Designing a nanobody against ParE

The target is the plasmid stabilization system protein ParE from Anaeroplasma, possibly a single domain of it: MHYKIEYSSIAENSLNEIYDYISNVLLGPRAAQIITLGIMSTINSLSELPKRNKLCDEIFLKNKNIRSTHFKNFKILYYIDDNSSTITIVNIFYSKRNINIVII

The starting nanobody, numbered sequentially along its chain, is: QVQLVESGGGLVRPGGSLRLSCAASGSVFYINDMGWYRQAPGKQRELVARINFNGDAEYADSVKGRFTISRDNAKNAVYLQMNSLKPEDTAVYYCNAEVGLRVRRDYWGQGTQVTVSS

Predicted starting complex, target first:
């Protein structure tokens, strides 16, 4: 089945922050482009088999049926709405951070 | 701001080939769909080919089998290989990019002239 991909405002802001940090703070605009492209490619791959990734272990995320995947050290949280055939990207963050801090 | 710059247009004889190129530049790098539209004098602008982020393409019936769209996401670029050109392919070809993750906006190039004439 083919699912639509939608980004939450938090996920969009997180992706912009990831780009800006790598590009402007780490002075690596090419690396920023490569990283964000990899994240977006990973997200777009969810349209085919979105249920392959497990639910998050954290109880408050599991109760909301939030799943995770990753690209390098970046974790991608999403949920699936089968009624609308839509995947919503909830957040994107560097995986070495405490997940409870980076989620709404 | 996103800027689209087309190239590759020109004059060609029937049966000939051209390759159009379009690159996006600016501060926004999240480009969803990209495509090519064309407009002949006195006619409405029409879709020629469109390609999504994953590389899935769609074509107008009039160009299927003759035109091939492709994209390079690392360069924010889209290409149109036009083979077996016909006089009815004569038009201004416009690059289009749909930009944004949540609120999506279309950006357009200035257009490049393609003329197929003996």

All structures and binding effects here are computed, not measured, and may be mistaken.

What happens with Y30→F in the binder's CDR1, where tyrosine rests against target L15 and M40 and hydrogen bonds to N16 and the L15 backbone? The candidate scores below the starting design, which remains the reference, the best design so far. No reliable binding pose emerges, suggesting that the hydroxyl matters in this setting.

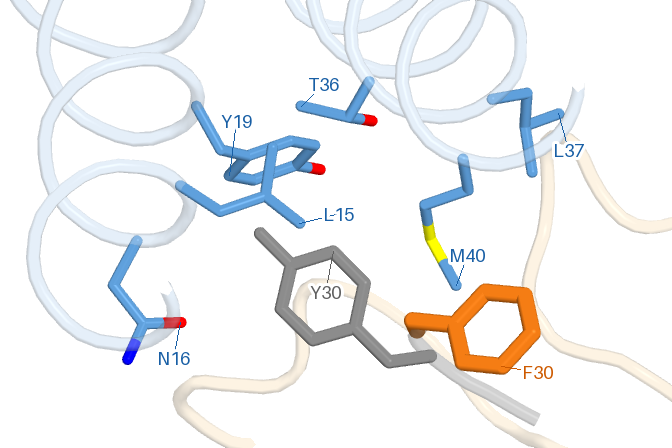
Y30→F beside target L15, N16 and M40, with the old side chain gray, the new one orange and target residues blue. In every panel, a dashed line is a polar contact in that particular model; the text counts only contacts that most of the models share.

What about N32→Q, which lengthens a CDR1 residue that has no lasting contact with the target? This is a large predicted gain, and the candidate becomes the reference. Glutamine only grazes target M40 and N44. Its extra reach may help, but such light contacts do not explain the size of the gain.

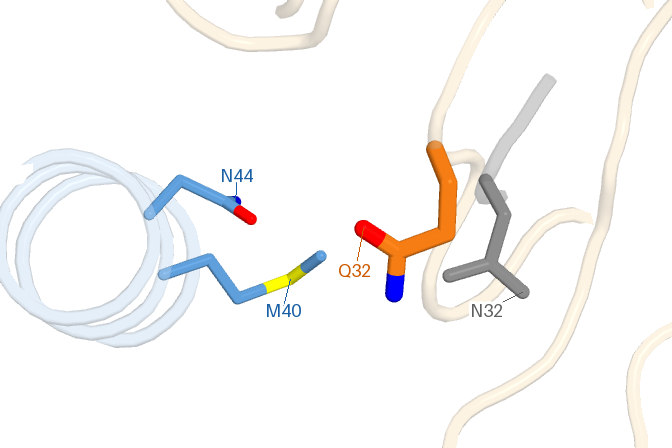
N32→Q beside target M40 and N44.

How do F29→R and F53→P fare together, when F29 in CDR1 leans on target Y19 and F53 in CDR2 covers target L37, M40 and S41? The pair scores far below the reference, with no dependable pose. Proline could strip away hydrophobic packing and distort the loop, but neither substitution is tested alone.

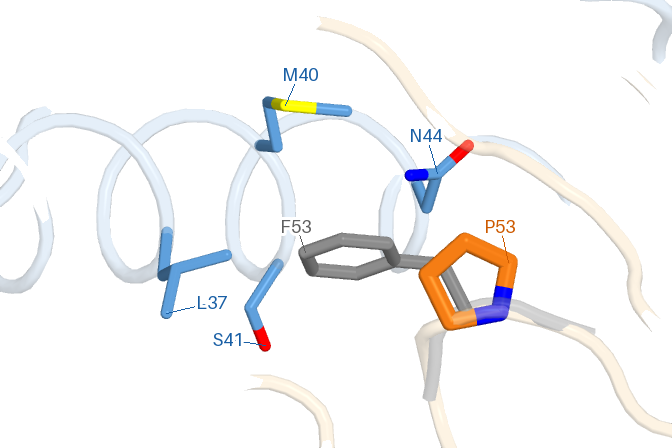
F53→P laid onto the earlier design's pose, near target L37, M40, S41 and N44.

Y30 now touches target L15, N16 and M40 and hydrogen bonds to N16, while L101 in CDR3 lies against target Y7 and E12. What follows from Y30→N with L101→M? The result is a predicted loss. N30 merely brushes M40, although M101 adds target L15 and M40 to leucine's contacts and binder F29 picks up target L15, N16 and T36. The added packing may not make up for the missing ring.

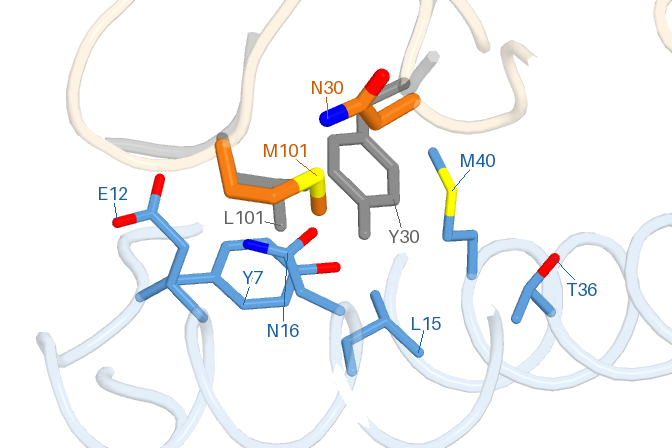
Y30→N and L101→M among target Y7, E12, L15, N16, T36 and M40.

N54 in CDR2 skims target S41, N44 and S45. R102 in CDR3 lies along target Y7, S8, S9 and E12, hydrogen bonding to the Y7 backbone and, through its own backbone, to E12. What do N54→G and R102→V do? They are predicted to weaken binding greatly, and the binder cannot be placed reliably. Valine's short reach, glycine's flexibility or both could be responsible.

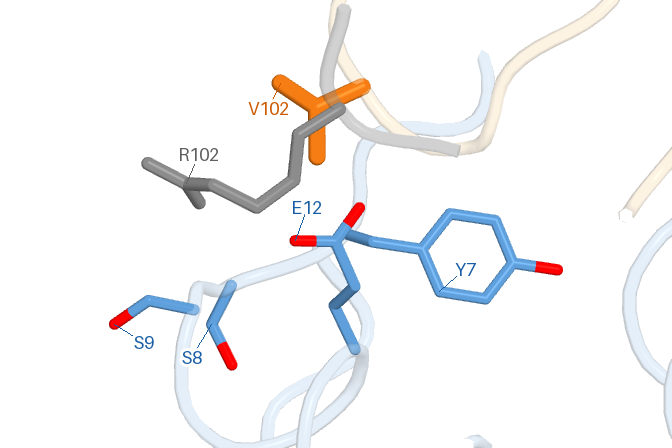
R102→V laid onto the earlier design's pose, near target Y7, S8, S9 and E12.

And Y30→I with N54→S, replacing the ring against target L15, N16 and M40 and the amide near target S41? This is a large predicted loss, without a convincing pose. Branched isoleucine may fit poorly where a flat ring sat, though its effect cannot be separated from serine's.

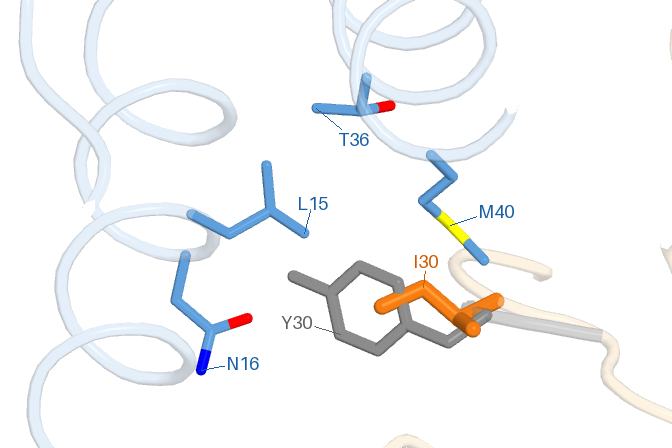
Y30→I beside target L15, N16, T36 and M40.

What does N54→D do alone, at a position lightly touching target S41, N44 and S45? It is predicted to be very harmful, leaving the binding mode uncertain. Aspartate has nearly asparagine's shape, so the likely cause is its negative charge or the loss of the amide's hydrogen bond donor.

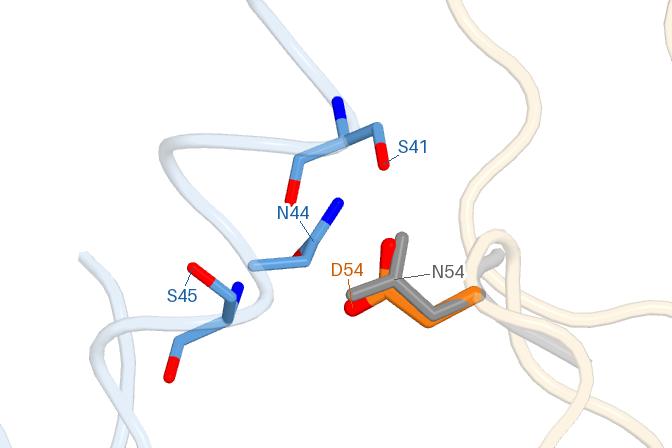
N54→D laid onto the earlier design's pose, near target S41, N44 and S45.

How about F53→N, putting a small polar group where the ring meets target L37, M40 and S41? The candidate scores far below the reference and finds no settled pose. The greasy side chains of L37 and M40 probably need a nonpolar partner.

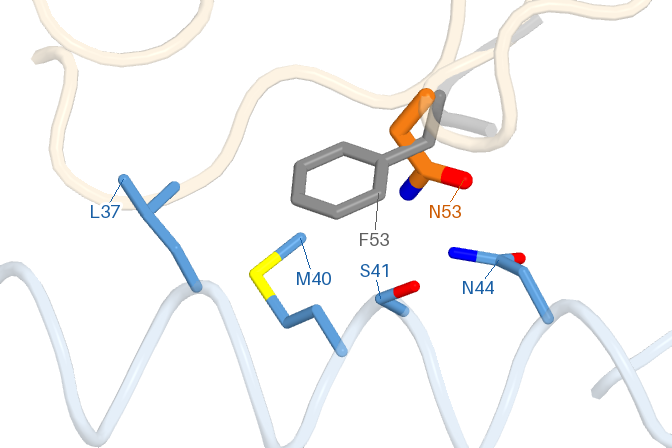
F53→N laid onto the earlier design's pose, near target L37, M40, S41 and N44.

What comes of Y30→H, a different ring in place of the one contacting target L15, N16 and M40? It brings a large predicted loss. Histidine keeps L15 and a hydrogen bond to N16 but loses M40, while binder N54 gains a hydrogen bond to the target N44 backbone. A smaller, more polar ring seems unable to span L15 and M40.

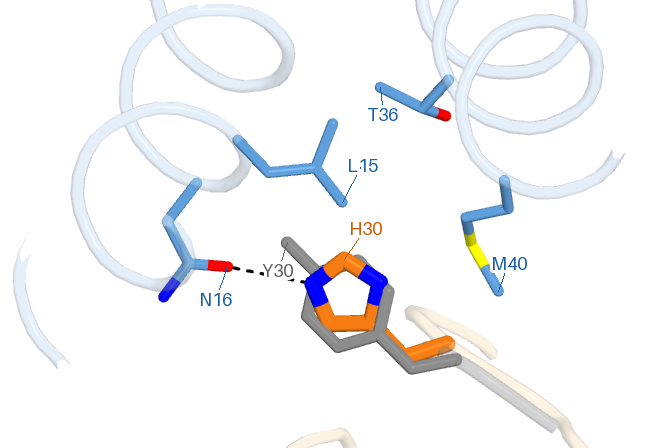
Y30→H beside target L15, N16, T36 and M40.

Suppose N54→D, near target S41, N44 and S45, comes with R105→T, at a CDR3 position without persistent target contact. What then? The pair is predicted to weaken binding sharply, and no trustworthy pose appears. This resembles N54→D alone and says little about position 105.

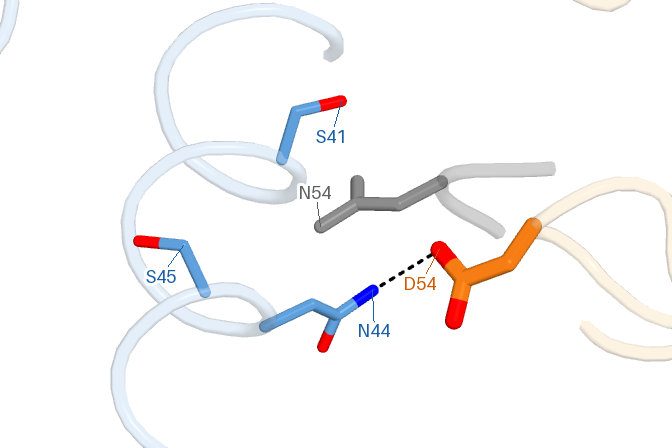
N54→D beside target S41, N44 and S45.

What is the effect of R102→G, at the arginine stretched along target Y7, S8, S9 and E12? It is predicted to be very harmful, with no well-defined pose. Glycine could in principle keep the backbone hydrogen bond to E12, so the loss probably reflects the missing side chain or a looser loop.

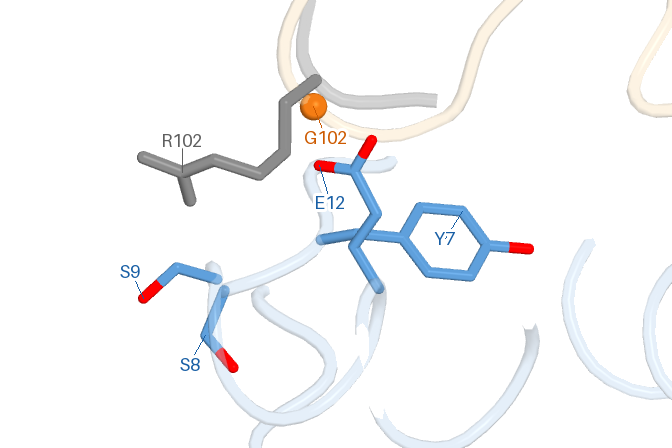
R102→G beside target Y7, S8, S9 and E12.

What if F29→R and Y30→F come together, changing the ring on target Y19 and removing the hydroxyl from the ring at target L15, N16 and M40? The pair is predicted to strengthen binding and joins Q32 in the new reference. R29 keeps Y19, hydrogen bonds to N16 and forms a salt bridge with target D20. F30 nestles among target L15, N16, Y19, T36 and M40. Binder N76 replaces A74 in hydrogen bonding to target Q33, and binder L101 reaches L15. Since Y30→F alone scored below the start, arginine may make the hydroxyl dispensable by satisfying N16, although Q32 is also present now.

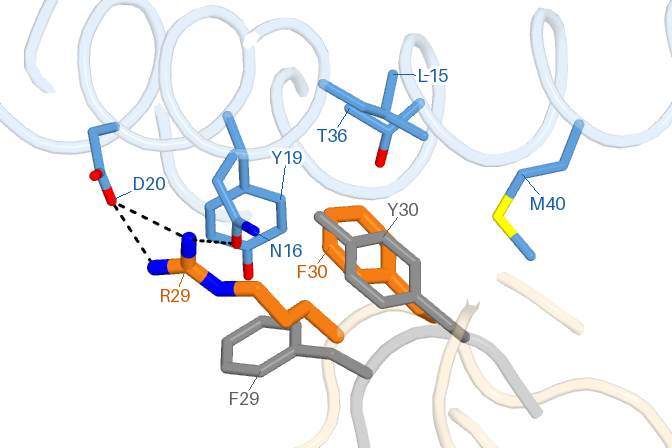
F29→R and Y30→F among target L15, N16, Y19, D20, T36 and M40.

How does CDR3 respond to L101→P, where leucine now touches target Y7, E12 and L15? The candidate scores far below the reference. Proline retains Y7 and E12 but not L15, while binder F53 loses target N44 and binder R102 loses target S8. The short, rigid residue probably both gives up packing and shifts the loop.

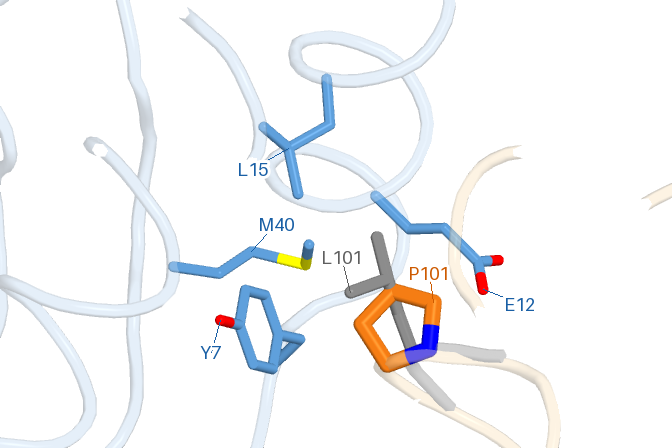
L101→P beside target Y7, E12, L15 and M40.

What about F53→L, with the ring currently against target M40, S41 and N44? It is predicted to be helpful and is carried into the reference. Leucine contacts target L37, M40 and S41. Binder Q32 settles against M40, binder N54 hydrogen bonds to the S41 backbone, and framework A74 meets target I34. A smaller side chain may let the surfaces close up, provided it avoids asparagine's polarity and perhaps proline's constraint.

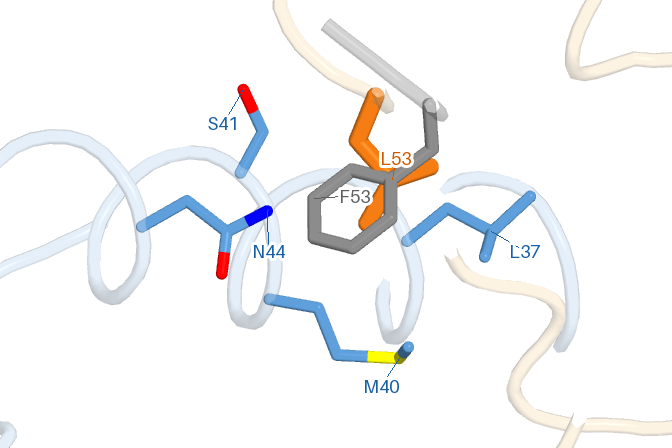
F53→L beside target L37, M40, S41 and N44.

What follows from R29→Y, where arginine engages target N16, Y19 and D20? This is a predicted loss. Tyrosine holds only Y19, and binder Q32, L53 and A74 lose target M40, L37 and I34, respectively. A ring can cover Y19, but apparently cannot replace arginine's hydrogen bond and charge pairing.

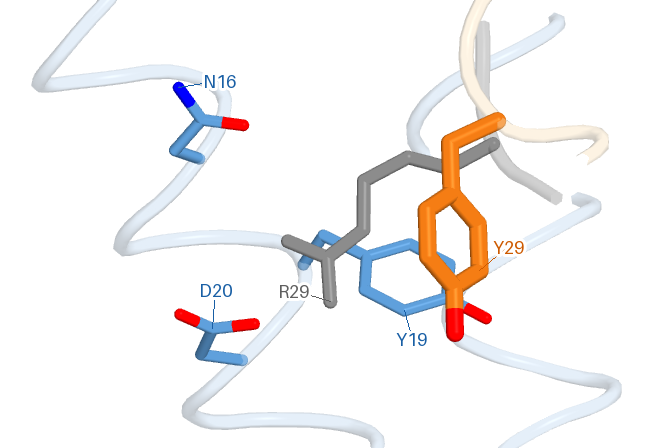
R29→Y beside target N16, Y19 and D20.

And F30→Y, returning the hydroxyl to a ring that sits among target L15, N16, T36 and M40? The candidate scores below the reference. Tyrosine hydrogen bonds to N16 and the backbones of L15 and N16, but its packing narrows to L15 and M40. Binder Q32 also loses M40, and binder L53 loses target L37. With R29 already serving N16, the hydroxyl may cost more in fit than its bonds repay.

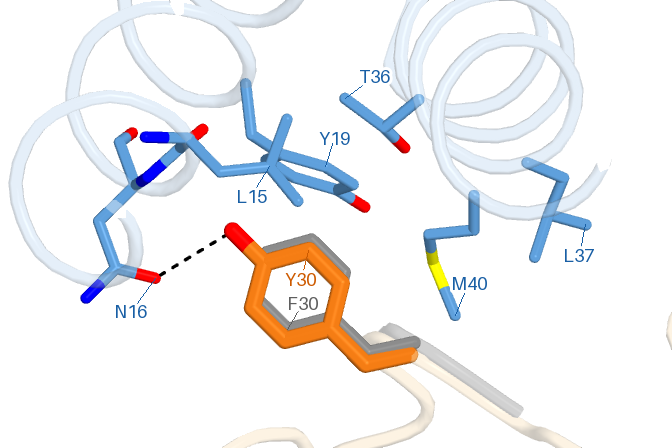
F30→Y beside target L15, N16, Y19, T36, L37 and M40.

The best design overall carries F29→R, Y30→F, N32→Q and F53→L. It scores far above the start, with a confidently predicted interface, and its sequence is: QVQLVESGGGLVRPGGSLRLSCAASGSVRFIQDMGWYRQAPGKQRELVARINLNGDAEYADSVKGRFTISRDNAKNAVYLQMNSLKPEDTAVYYCNAEVGLRVRRDYWGQGTQVTVSS

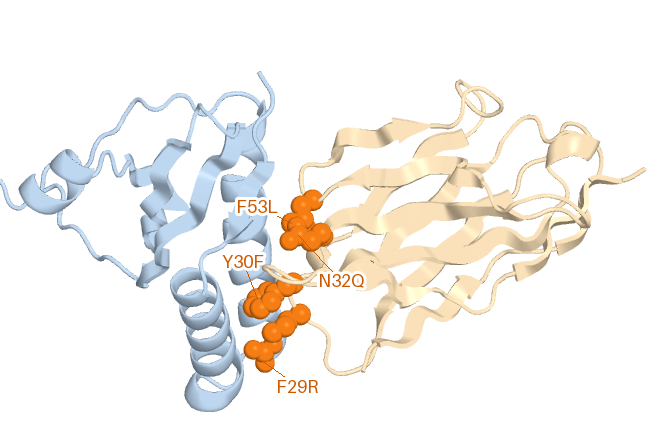
The final complex, with the target pale blue, the binder pale orange and side chains that differ from the start as orange spheres.

What does this target want from a binder? The predictions favor nonpolar cover for the helical surface around target L15, L37 and M40: phenylalanine at binder position 30 and leucines at 53 and 101. The preference for phenylalanine over tyrosine appears only in designs with arginine at 29, which engages target N16, Y19 and D20. Around this core, they favor glutamine at 32 against target M40, neutral asparagine at 54 bonding to target S41, and arginine at 102 along target Y7 to S9, with a salt bridge to E12. Framework N73, A74 and N76 add modelled contacts with target L37, I34 and Q33, though no candidate varies them.

The predictions argue against tyrosine at 29, histidine at 30, asparagine at 53, aspartate at 54, proline at 101 and glycine at 102. Nonaromatic residues at 30, proline at 53 and valine at 102 also look unfavorable, but that evidence comes only from paired substitutions.